# Substitutions in an antibody Fv against a Prevotella thiol-disulfide isomerase

The target was a thiol-disulfide isomerase or thioredoxin from unclassified Prevotella, possibly a single domain of it: MKTIRNIYALLLCLLMMGCSSINEDNDVVERIVVGDHVPSFSVGVVDHGAPATFSTSHLTGETVIVFFSTKCGDCKRELPELNDYYLRHKDDPGFQMVAISRAEGEELVAPFWEEYGLEIPYSAQTDRHVYDLFASSIIPRVYFVSAQGIVTRVLIENFEVGE

Starting Fv, with the heavy chain (HC) and light chain (LC) each numbered sequentially: VH: DVKLVESGGGLVKLGGSLKLSCAASGFTFSKSWMSWVRQTPEKRLELVAVIIRNGATTYYPDTVKGRFTISRDNAQNTLYLQMSSLKSEDTALYYCARISPGLGFAIDYWGQGTTLTVSS VL: DVVMTQTPLSLPVSLGDQASISCRSSQSLVSILGINNLHWYLQKPGQSPKLLIYKASNRFSGVPDRFSGSGSGTDFTLKISRVEAEDLGVYFCSQSLDLDITFGGGTKLEIK

Structure prediction before any mutation:
Amino acid sequence: MKTIRNIYALLLCLLMMGCSSINEDNDVVERIVVGDHVPSFSVGVVDHGAPATFSTSHLTGETVIVFFSTKCGDCKRELPELNDYYLRHKDDPGFQMVAISRAEGEELVAPFWEEYGLEIPYSAQTDRHVYDLFASSIIPRVYFVSAQGIVTRVLIENFEVGE
Amino acid sequence: DVKLVESGGGLVKLGGSLKLSCAASGFTFSKSWMSWVRQTPEKRLELVAVIIRNGATTYYPDTVKGRFTISRDNAQNTLYLQMSSLKSEDTALYYCARISPGLGFAIDYWGQGTTLTVSS
Amino acid sequence: DVVMTQTPLSLPVSLGDQASISCRSSQSLVSILGINNLHWYLQKPGQSPKLLIYKASNRFSGVPDRFSGSGSGTDFTLKISRVEAEDLGVYFCSQSLDLDITFGGGTKLEIK
Repeated sequence: MKTIRNIYALLLCLLMMGCSSINEDNDVVERIVVGDHVPSFSVGVVDHGAPATFSTSHLTGETVIVFFSTKCGDCKRELPELNDYYLRHKDDPGFQMVAISRAEGEELVAPFWEEYGLEIPYSAQTDRHVYDLFASSIIPRVYFVSAQGIVTRVLIENFEVGE
Repeated sequence: DVKLVESGGGLVKLGGSLKLSCAASGFTFSKSWMSWVRQTPEKRLELVAVIIRNGATTYYPDTVKGRFTISRDNAQNTLYLQMSSLKSEDTALYYCARISPGLGFAIDYWGQGTTLTVSS
Repeated sequence: DVVMTQTPLSLPVSLGDQASISCRSSQSLVSILGINNLHWYLQKPGQSPKLLIYKASNRFSGVPDRFSGSGSGTDFTLKISRVEAEDLGVYFCSQSLDLDITFGGGTKLEIK
């Protein structure tokens, strides 16, 4: 089902480009959109200094997945607000939230969490493999996922919105 | 019972230097984002500097970058502003201020201020 | 830099009147979560500024409900439903999209 929909999305993007594949560098490639089933993955996380696991196969309520980098200016602005969201919702039944780095290890993420006072469970991924399941470019990215594994909301950098 | 008390202001000649201090109490200083904000004789408010919890991250507007240095001593609950190469437009009332990231980076508490006058 | 423009510069009122103060920013103040990073401060005579409204519309602790903030994006309004003597002073709006915080020029609320 997802594979067939992804093929249609790719074909539609190709038709809408019209003139040339040379302009691919200007395209934001959204691999996951609202209505899609969240990609399958499992990662180790750090939660208040303790190891834990997050998996998209065991969703129990609203789940929020954040992609970031500690060197991204917009991430530095948005992570404190996302942390406030986490603190307000962390005790909601079944709620989960995880912040997943894009190709940044623990040696960069852990000091950043301490410096910024962040409490969101984080997963310091030294490569892009999990991020690439969702998108090809742009951070921060926030994916809201239902207990049934359906993406209900996607928040990315401000970009032009049609009236 | 958040309390911020600035000190160290005074009269300084053009091109001179001065260090301001701010004693903090009533909150966990080491976990707080801190700043200096000044109020000019024309009553305009201007950010001077920001420093995050352990001091690894600082910010300065272009008007003071390279001349002013914000620092903190978390063991002593004290914020500092080292000013050098002072100009007449640096004459102002300097406030120690706490930034709350959870309130959209609002300044939720201000001290009483300490006055810097730069004379020719 | 984000430029903050307040109007009016001076607002004479009678006690009990409604007051309205406008603040405009040179760029949108909306965060990724839809939060407006616009704040209001009151500086009473002889005092330091104090936080009044944060995130455009939220009253800070201890602020009376006669104060309300509204607006989004670039245009924001502070309203006082019934002005009291303790409300007199200078009102500043401020933006904090990131660490480069900037302030409006102030609006002096004073008795007619």

Every structure and binding outcome here came from computation, and nothing was measured.

## 1. HC p.Thr57Tyr/p.Phe105Trp

Predicted binding strength for the HC p.Thr57Tyr/p.Phe105Trp variant was far lower than for the starting design, which served as the reference. HC Thr57, in CDR-H2, had made a backbone hydrogen bond to target Glu115, while HC Phe105, in CDR-H3, had rested against the target's helical residues Arg77 and Pro80.

The variant could not be placed reliably on the target. Both substitutions added bulk, so crowding was a plausible cause, but neither could be blamed individually. Both were discarded.

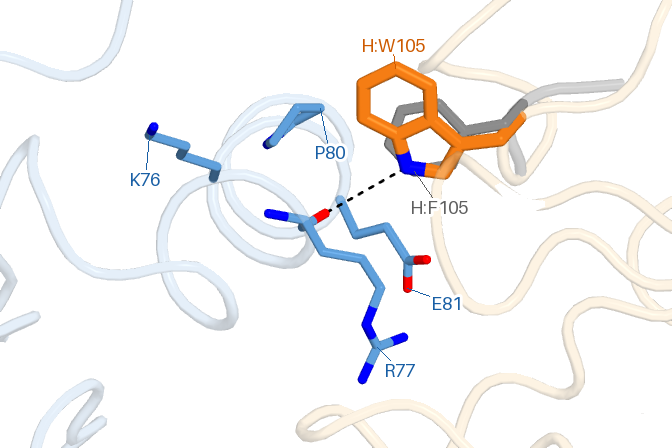
HC p.Phe105Trp beside target Lys76, Arg77, Pro80 and Glu81, with the old side chain in gray, the new one in orange and target residues in blue. Here and below, any dashes link polar atoms that lie close in one sampled model; the text counts only contacts that most of the models share.

## 2. HC p.Ile52Arg

HC p.Ile52Arg was expected to weaken binding greatly. In the reference, this CDR-H2 isoleucine lay against target Glu115 and Tyr116. With arginine, no dependable binding arrangement emerged.

A neighboring glutamate can make a positive charge look attractive, but arginine also replaces a compact hydrophobic surface with a long, flexible side chain that is costly to bury. The position probably depended more on packing than on charge pairing, and HC Ile52 stayed.

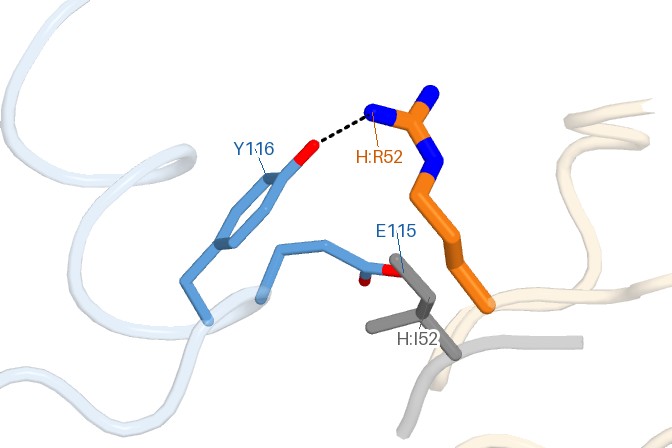
HC p.Ile52Arg with target Glu115 and Tyr116.

## 3. HC p.Arg53His

Here HC p.Arg53His was examined, and modelled binding was sharply diminished. HC Arg53, in CDR-H2, had hydrogen-bonded to the backbone of target Glu114 and packed against target Glu115 and Gly117.

The variant's position was too uncertain for new contacts to be read. Histidine is shorter than arginine and mostly neutral, so it may have lacked both the reach to that backbone and the attraction to this acidic stretch. The reference was unchanged.

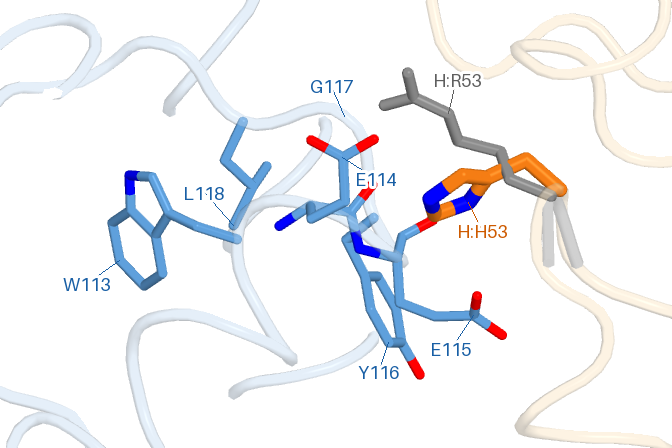
HC p.Arg53His, overlaid on the reference pose, with target residues Trp113 through Leu118.

## 4. LC p.Lys55Glu

Where LC p.Lys55Glu was made, computed affinity fell steeply. The lysine, in CDR-L2, had formed a salt bridge with target Asp84, whereas the variant yielded no trustworthy complex. Reversing the charge would have put two carboxylates near each other, and their repulsion was a likely explanation. The lysine was kept.

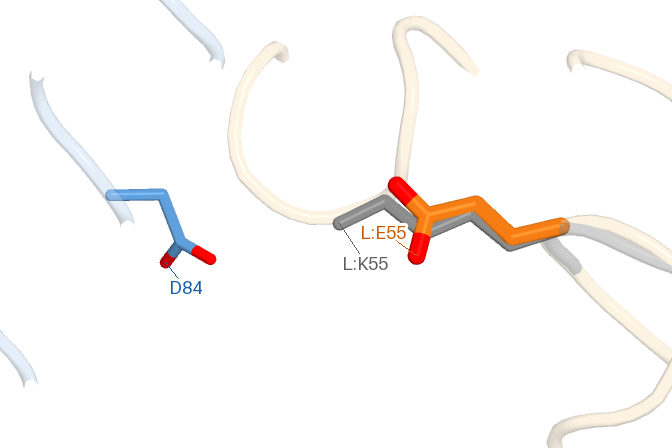
LC p.Lys55Glu, overlaid on the reference pose, with target Asp84.

## 5. HC p.Trp33Glu

Carrying HC p.Trp33Glu, the binder was predicted to bind the target much less readily. The CDR-H1 tryptophan had packed against target Tyr116, and with glutamate the Fv found no well-defined orientation. The substitution removed an aromatic surface and brought negative charge toward an already acidic helix, either of which could have contributed. It was not carried forward.

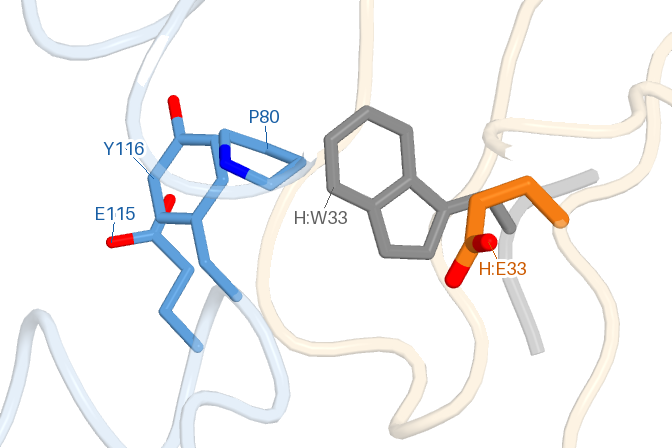
HC p.Trp33Glu with target Pro80, Glu115 and Tyr116.

## 6. HC p.Arg53Tyr / LC p.Ser31Lys

Modelled binding strength for the HC p.Arg53Tyr / LC p.Ser31Lys variant was far below that of the reference. HC Arg53 had supplied the hydrogen bond to the backbone of target Glu114, and LC Ser31, in CDR-L1, had hydrogen-bonded to target Glu81. No reliable contacts could be assigned afterward.

As in variant 3, an aromatic ring may have been a poor substitute for arginine, and lysine may also have been too long for the serine's place. Their effects could not be separated, and neither was retained.

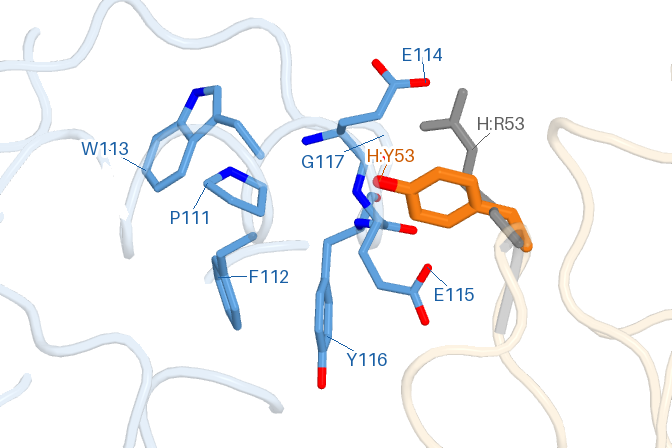
HC p.Arg53Tyr, overlaid on the reference pose, with target residues Pro111 through Gly117.

## 7. HC p.Asn54Thr

HC p.Asn54Thr was expected to improve binding, and the variant became the reference. The CDR-H2 asparagine had packed against target Glu115 and hydrogen-bonded to it through both backbone and side chain. Threonine only grazed target Glu114 and Glu115 in this model, while nearby HC Thr57 gained a hydrogen bond to target Glu115.

The contacts at HC position 54 did not themselves explain the gain. A beta-branched residue restricts the backbone, so threonine may have helped shape the loop around the glutamate.

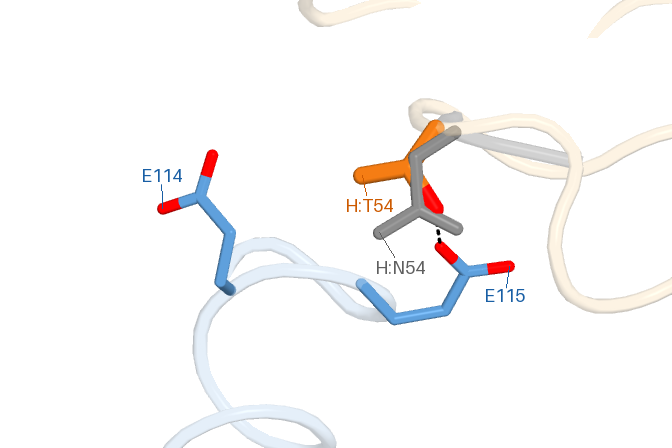
HC p.Asn54Thr with target Glu114 and Glu115.

## 8. LC p.Asn37His

LC p.Asn37His was examined next, and predicted binding was enhanced by it. Both the old and new residues at this CDR-L1 position hydrogen-bonded to target Glu81, and LC Leu33 picked up packing against target Tyr85.

Histidine preserved a hydrogen-bond donor while offering a broader, flat surface, which may have fitted the glutamate more closely. It joined HC Thr54 in the new reference.

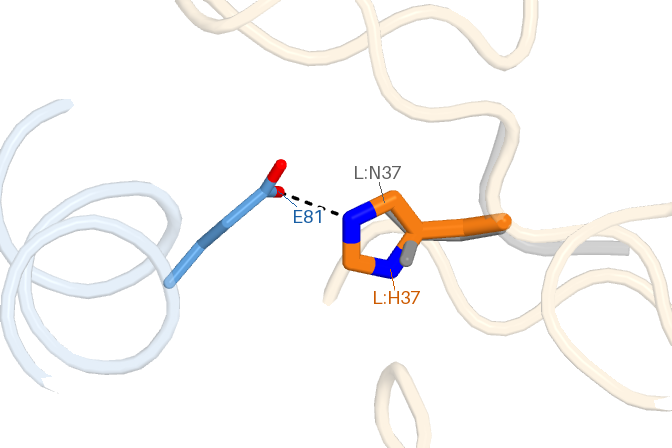
LC p.Asn37His with target Glu81.

## 9. HC p.Thr57Ser

Where HC p.Thr57Ser was made, predicted affinity dropped by a large margin. In the reference, HC Thr57 packed against target Glu115 and made a backbone hydrogen bond to it, whereas serine hardly reached it.

The losses spread along CDR-H2. HC Thr54, which in the current reference model held target Glu115 by backbone and side-chain hydrogen bonds, lost them, and the backbone bond from HC Ala56 also disappeared. Since serine lacks only a methyl group, threonine's particular shape appeared to support the whole loop. The reference stood.

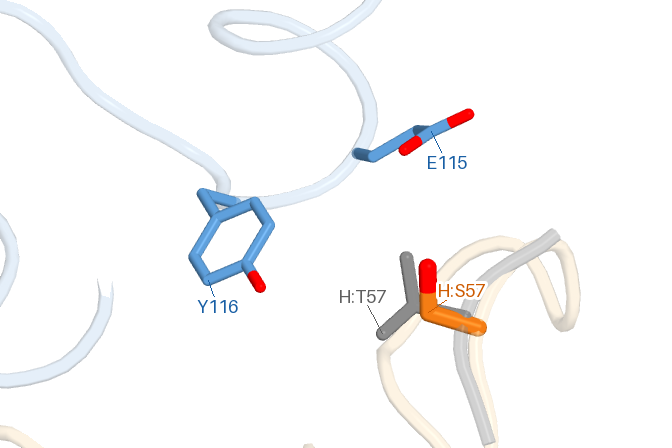
HC p.Thr57Ser with target Glu115 and Tyr116.

## 10. LC p.Ser31Pro

With LC p.Ser31Pro, the binder was computed to engage the target far less readily. The serine's hydrogen bond to target Glu81 gave way to proline packing against target Glu78. LC Ile32 gained contact with target Pro140, and LC Lys55 formed a salt bridge with target Glu81. Meanwhile, packing was lost between HC Thr57 and target Glu115, and between LC Leu33 and target Tyr85.

Proline cannot donate a hydrogen bond and constrains the backbone, and those costs apparently outweighed the new contacts. The serine was retained.

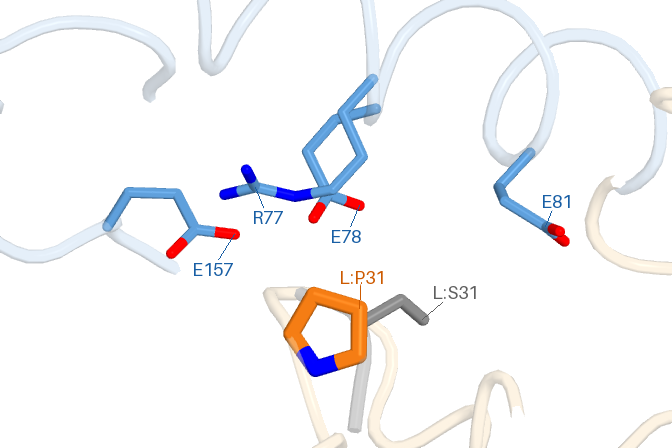
LC p.Ser31Pro with target Arg77, Glu78, Glu81 and Glu157.

## 11. LC p.Ile32Met/p.Leu97Phe

Computed binding strength for the LC p.Ile32Met/p.Leu97Phe variant was higher than for the reference. In CDR-L1, methionine kept isoleucine's backbone hydrogen bond to target Glu78 and its packing against target Glu78, Leu155 and Ile156, and it also reached target Pro140 and Val142. In CDR-L3, phenylalanine lay against target Arg77 as leucine had. LC Leu33 lost its contact with target Tyr85.

The longer, flexible methionine may have filled the hydrophobic patch on the target's strands and adjoining loop more completely. Neither substitution was tested alone, however, so the credit belonged to the pair, and both entered the reference.

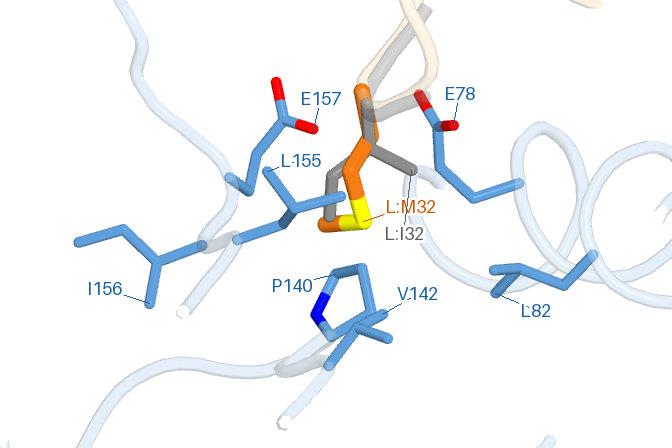
LC p.Ile32Met with target Glu78, Leu82, Pro140, Val142, Leu155, Ile156 and Glu157.

## 12. LC p.Met32His

LC p.Met32His was expected to weaken binding. Histidine kept the backbone hydrogen bond to target Glu78 and added one from its side chain. It still packed against target Glu78 and Ile156, but exchanged target Pro140, Val142 and Leu155 for Phe159 and Glu160.

The extra polar interaction seemed not to compensate for leaving much of the hydrophobic patch, and methionine remained in the reference.

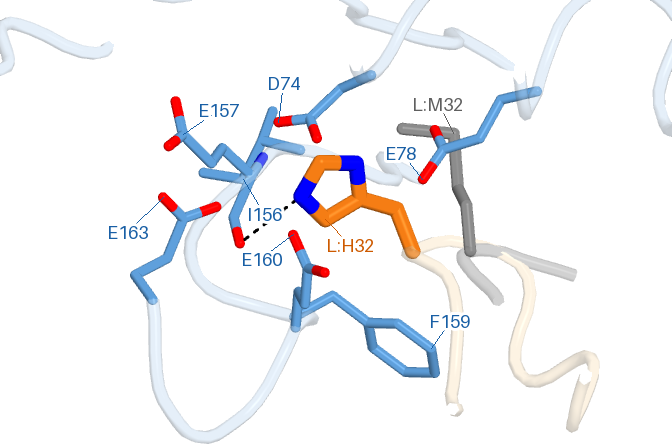
LC p.Met32His with target residues including Glu78, Ile156, Phe159 and Glu160.

## 13. HC p.Trp33Phe/p.Ala56Val

Here HC p.Trp33Phe/p.Ala56Val was examined, and modelled binding was essentially unaffected. Phenylalanine maintained the packing against target Tyr116, and valine maintained the backbone hydrogen bond to target Glu115, although HC Arg53 lost its bond to the backbone of target Glu114.

Set beside variant 5, this suggested that a smaller aromatic ring could serve at HC position 33 where glutamate could not. It also suggested that the value of HC Arg53 went beyond that particular hydrogen bond. The pair was not adopted.

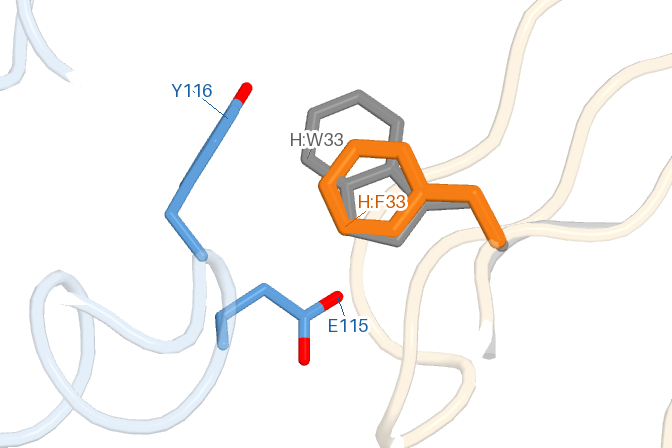
HC p.Trp33Phe with target Glu115 and Tyr116.

## 14. HC p.Gly102Ser

Where HC p.Gly102Ser was made, predicted affinity was roughly preserved. The CDR-H3 glycine had no consistent contact with the target, and serine merely brushed target Asp84. A small side chain at this edge of the interface seemed to add little and disturb little, so the reference was left as it was.

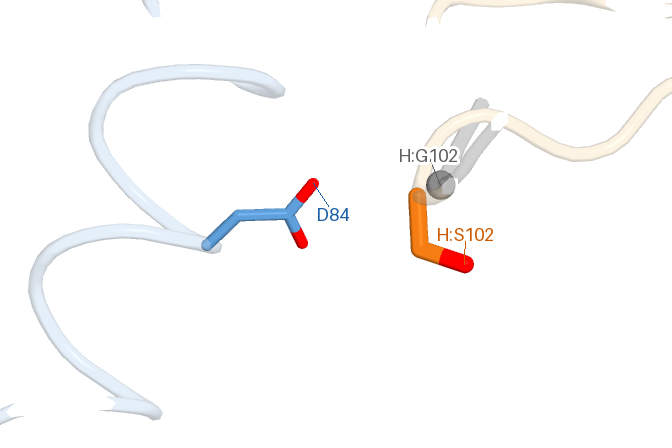
HC p.Gly102Ser with target Asp84.

## Final design and what the predictions favored

The best design was variant 11, which carried HC p.Asn54Thr and LC p.Ile32Met/p.Asn37His/p.Leu97Phe. Its predicted binding was far better than that of the starting Fv, and its interface was modelled with confidence.

Final sequence: VH: DVKLVESGGGLVKLGGSLKLSCAASGFTFSKSWMSWVRQTPEKRLELVAVIIRTGATTYYPDTVKGRFTISRDNAQNTLYLQMSSLKSEDTALYYCARISPGLGFAIDYWGQGTTLTVSS VL: DVVMTQTPLSLPVSLGDQASISCRSSQSLVSMLGINHLHWYLQKPGQSPKLLIYKASNRFSGVPDRFSGSGSGTDFTLKISRVEAEDLGVYFCSQSFDLDITFGGGTKLEIK

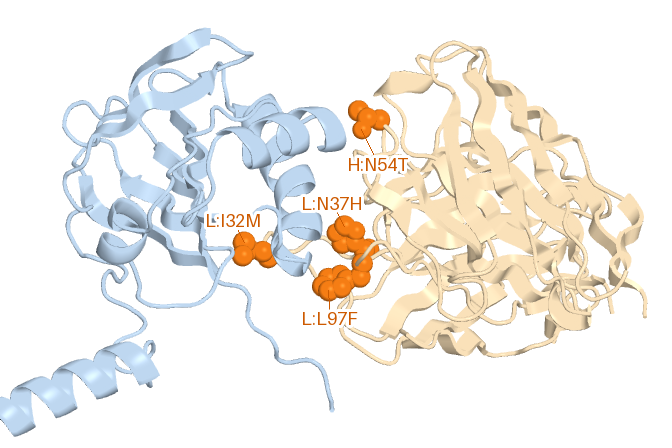
The whole final complex, with the target in pale blue, the binder in pale orange and the side chains that differ from the start as orange spheres.

Around target Glu114, Glu115 and Tyr116, the predictions favored a CDR-H2 loop that held target Glu115 through the backbones of HC positions 54, 56 and 57, with threonine at 54 and 57. They also favored a compact hydrophobic residue at HC 52, the long, positive arginine at HC 53 and an aromatic ring at HC 33.

Along the target helix from Arg77 to Leu82, they favored hydrogen-bond donors facing target Glu81, namely serine at LC 31 and histidine at LC 37, with LC Leu33 and Ile35 packed alongside. A flexible hydrophobic side chain at LC 32 suited target Pro140, Val142, Leu155 and Ile156. HC Phe105 covered target Pro80, while LC Phe97 packed against target Arg77 and LC Asp98 formed a salt bridge with it.

The predictions argued against negative charge at HC 33 or LC 55, arginine at HC 52, histidine at HC 53 or LC 32, proline at LC 31, trimming HC Thr57 to serine, and enlarging HC 57 and 105 together. Overall, they favored modest changes in shape that preserved hydrogen bonding to the target's glutamates and kept its hydrophobic patch covered.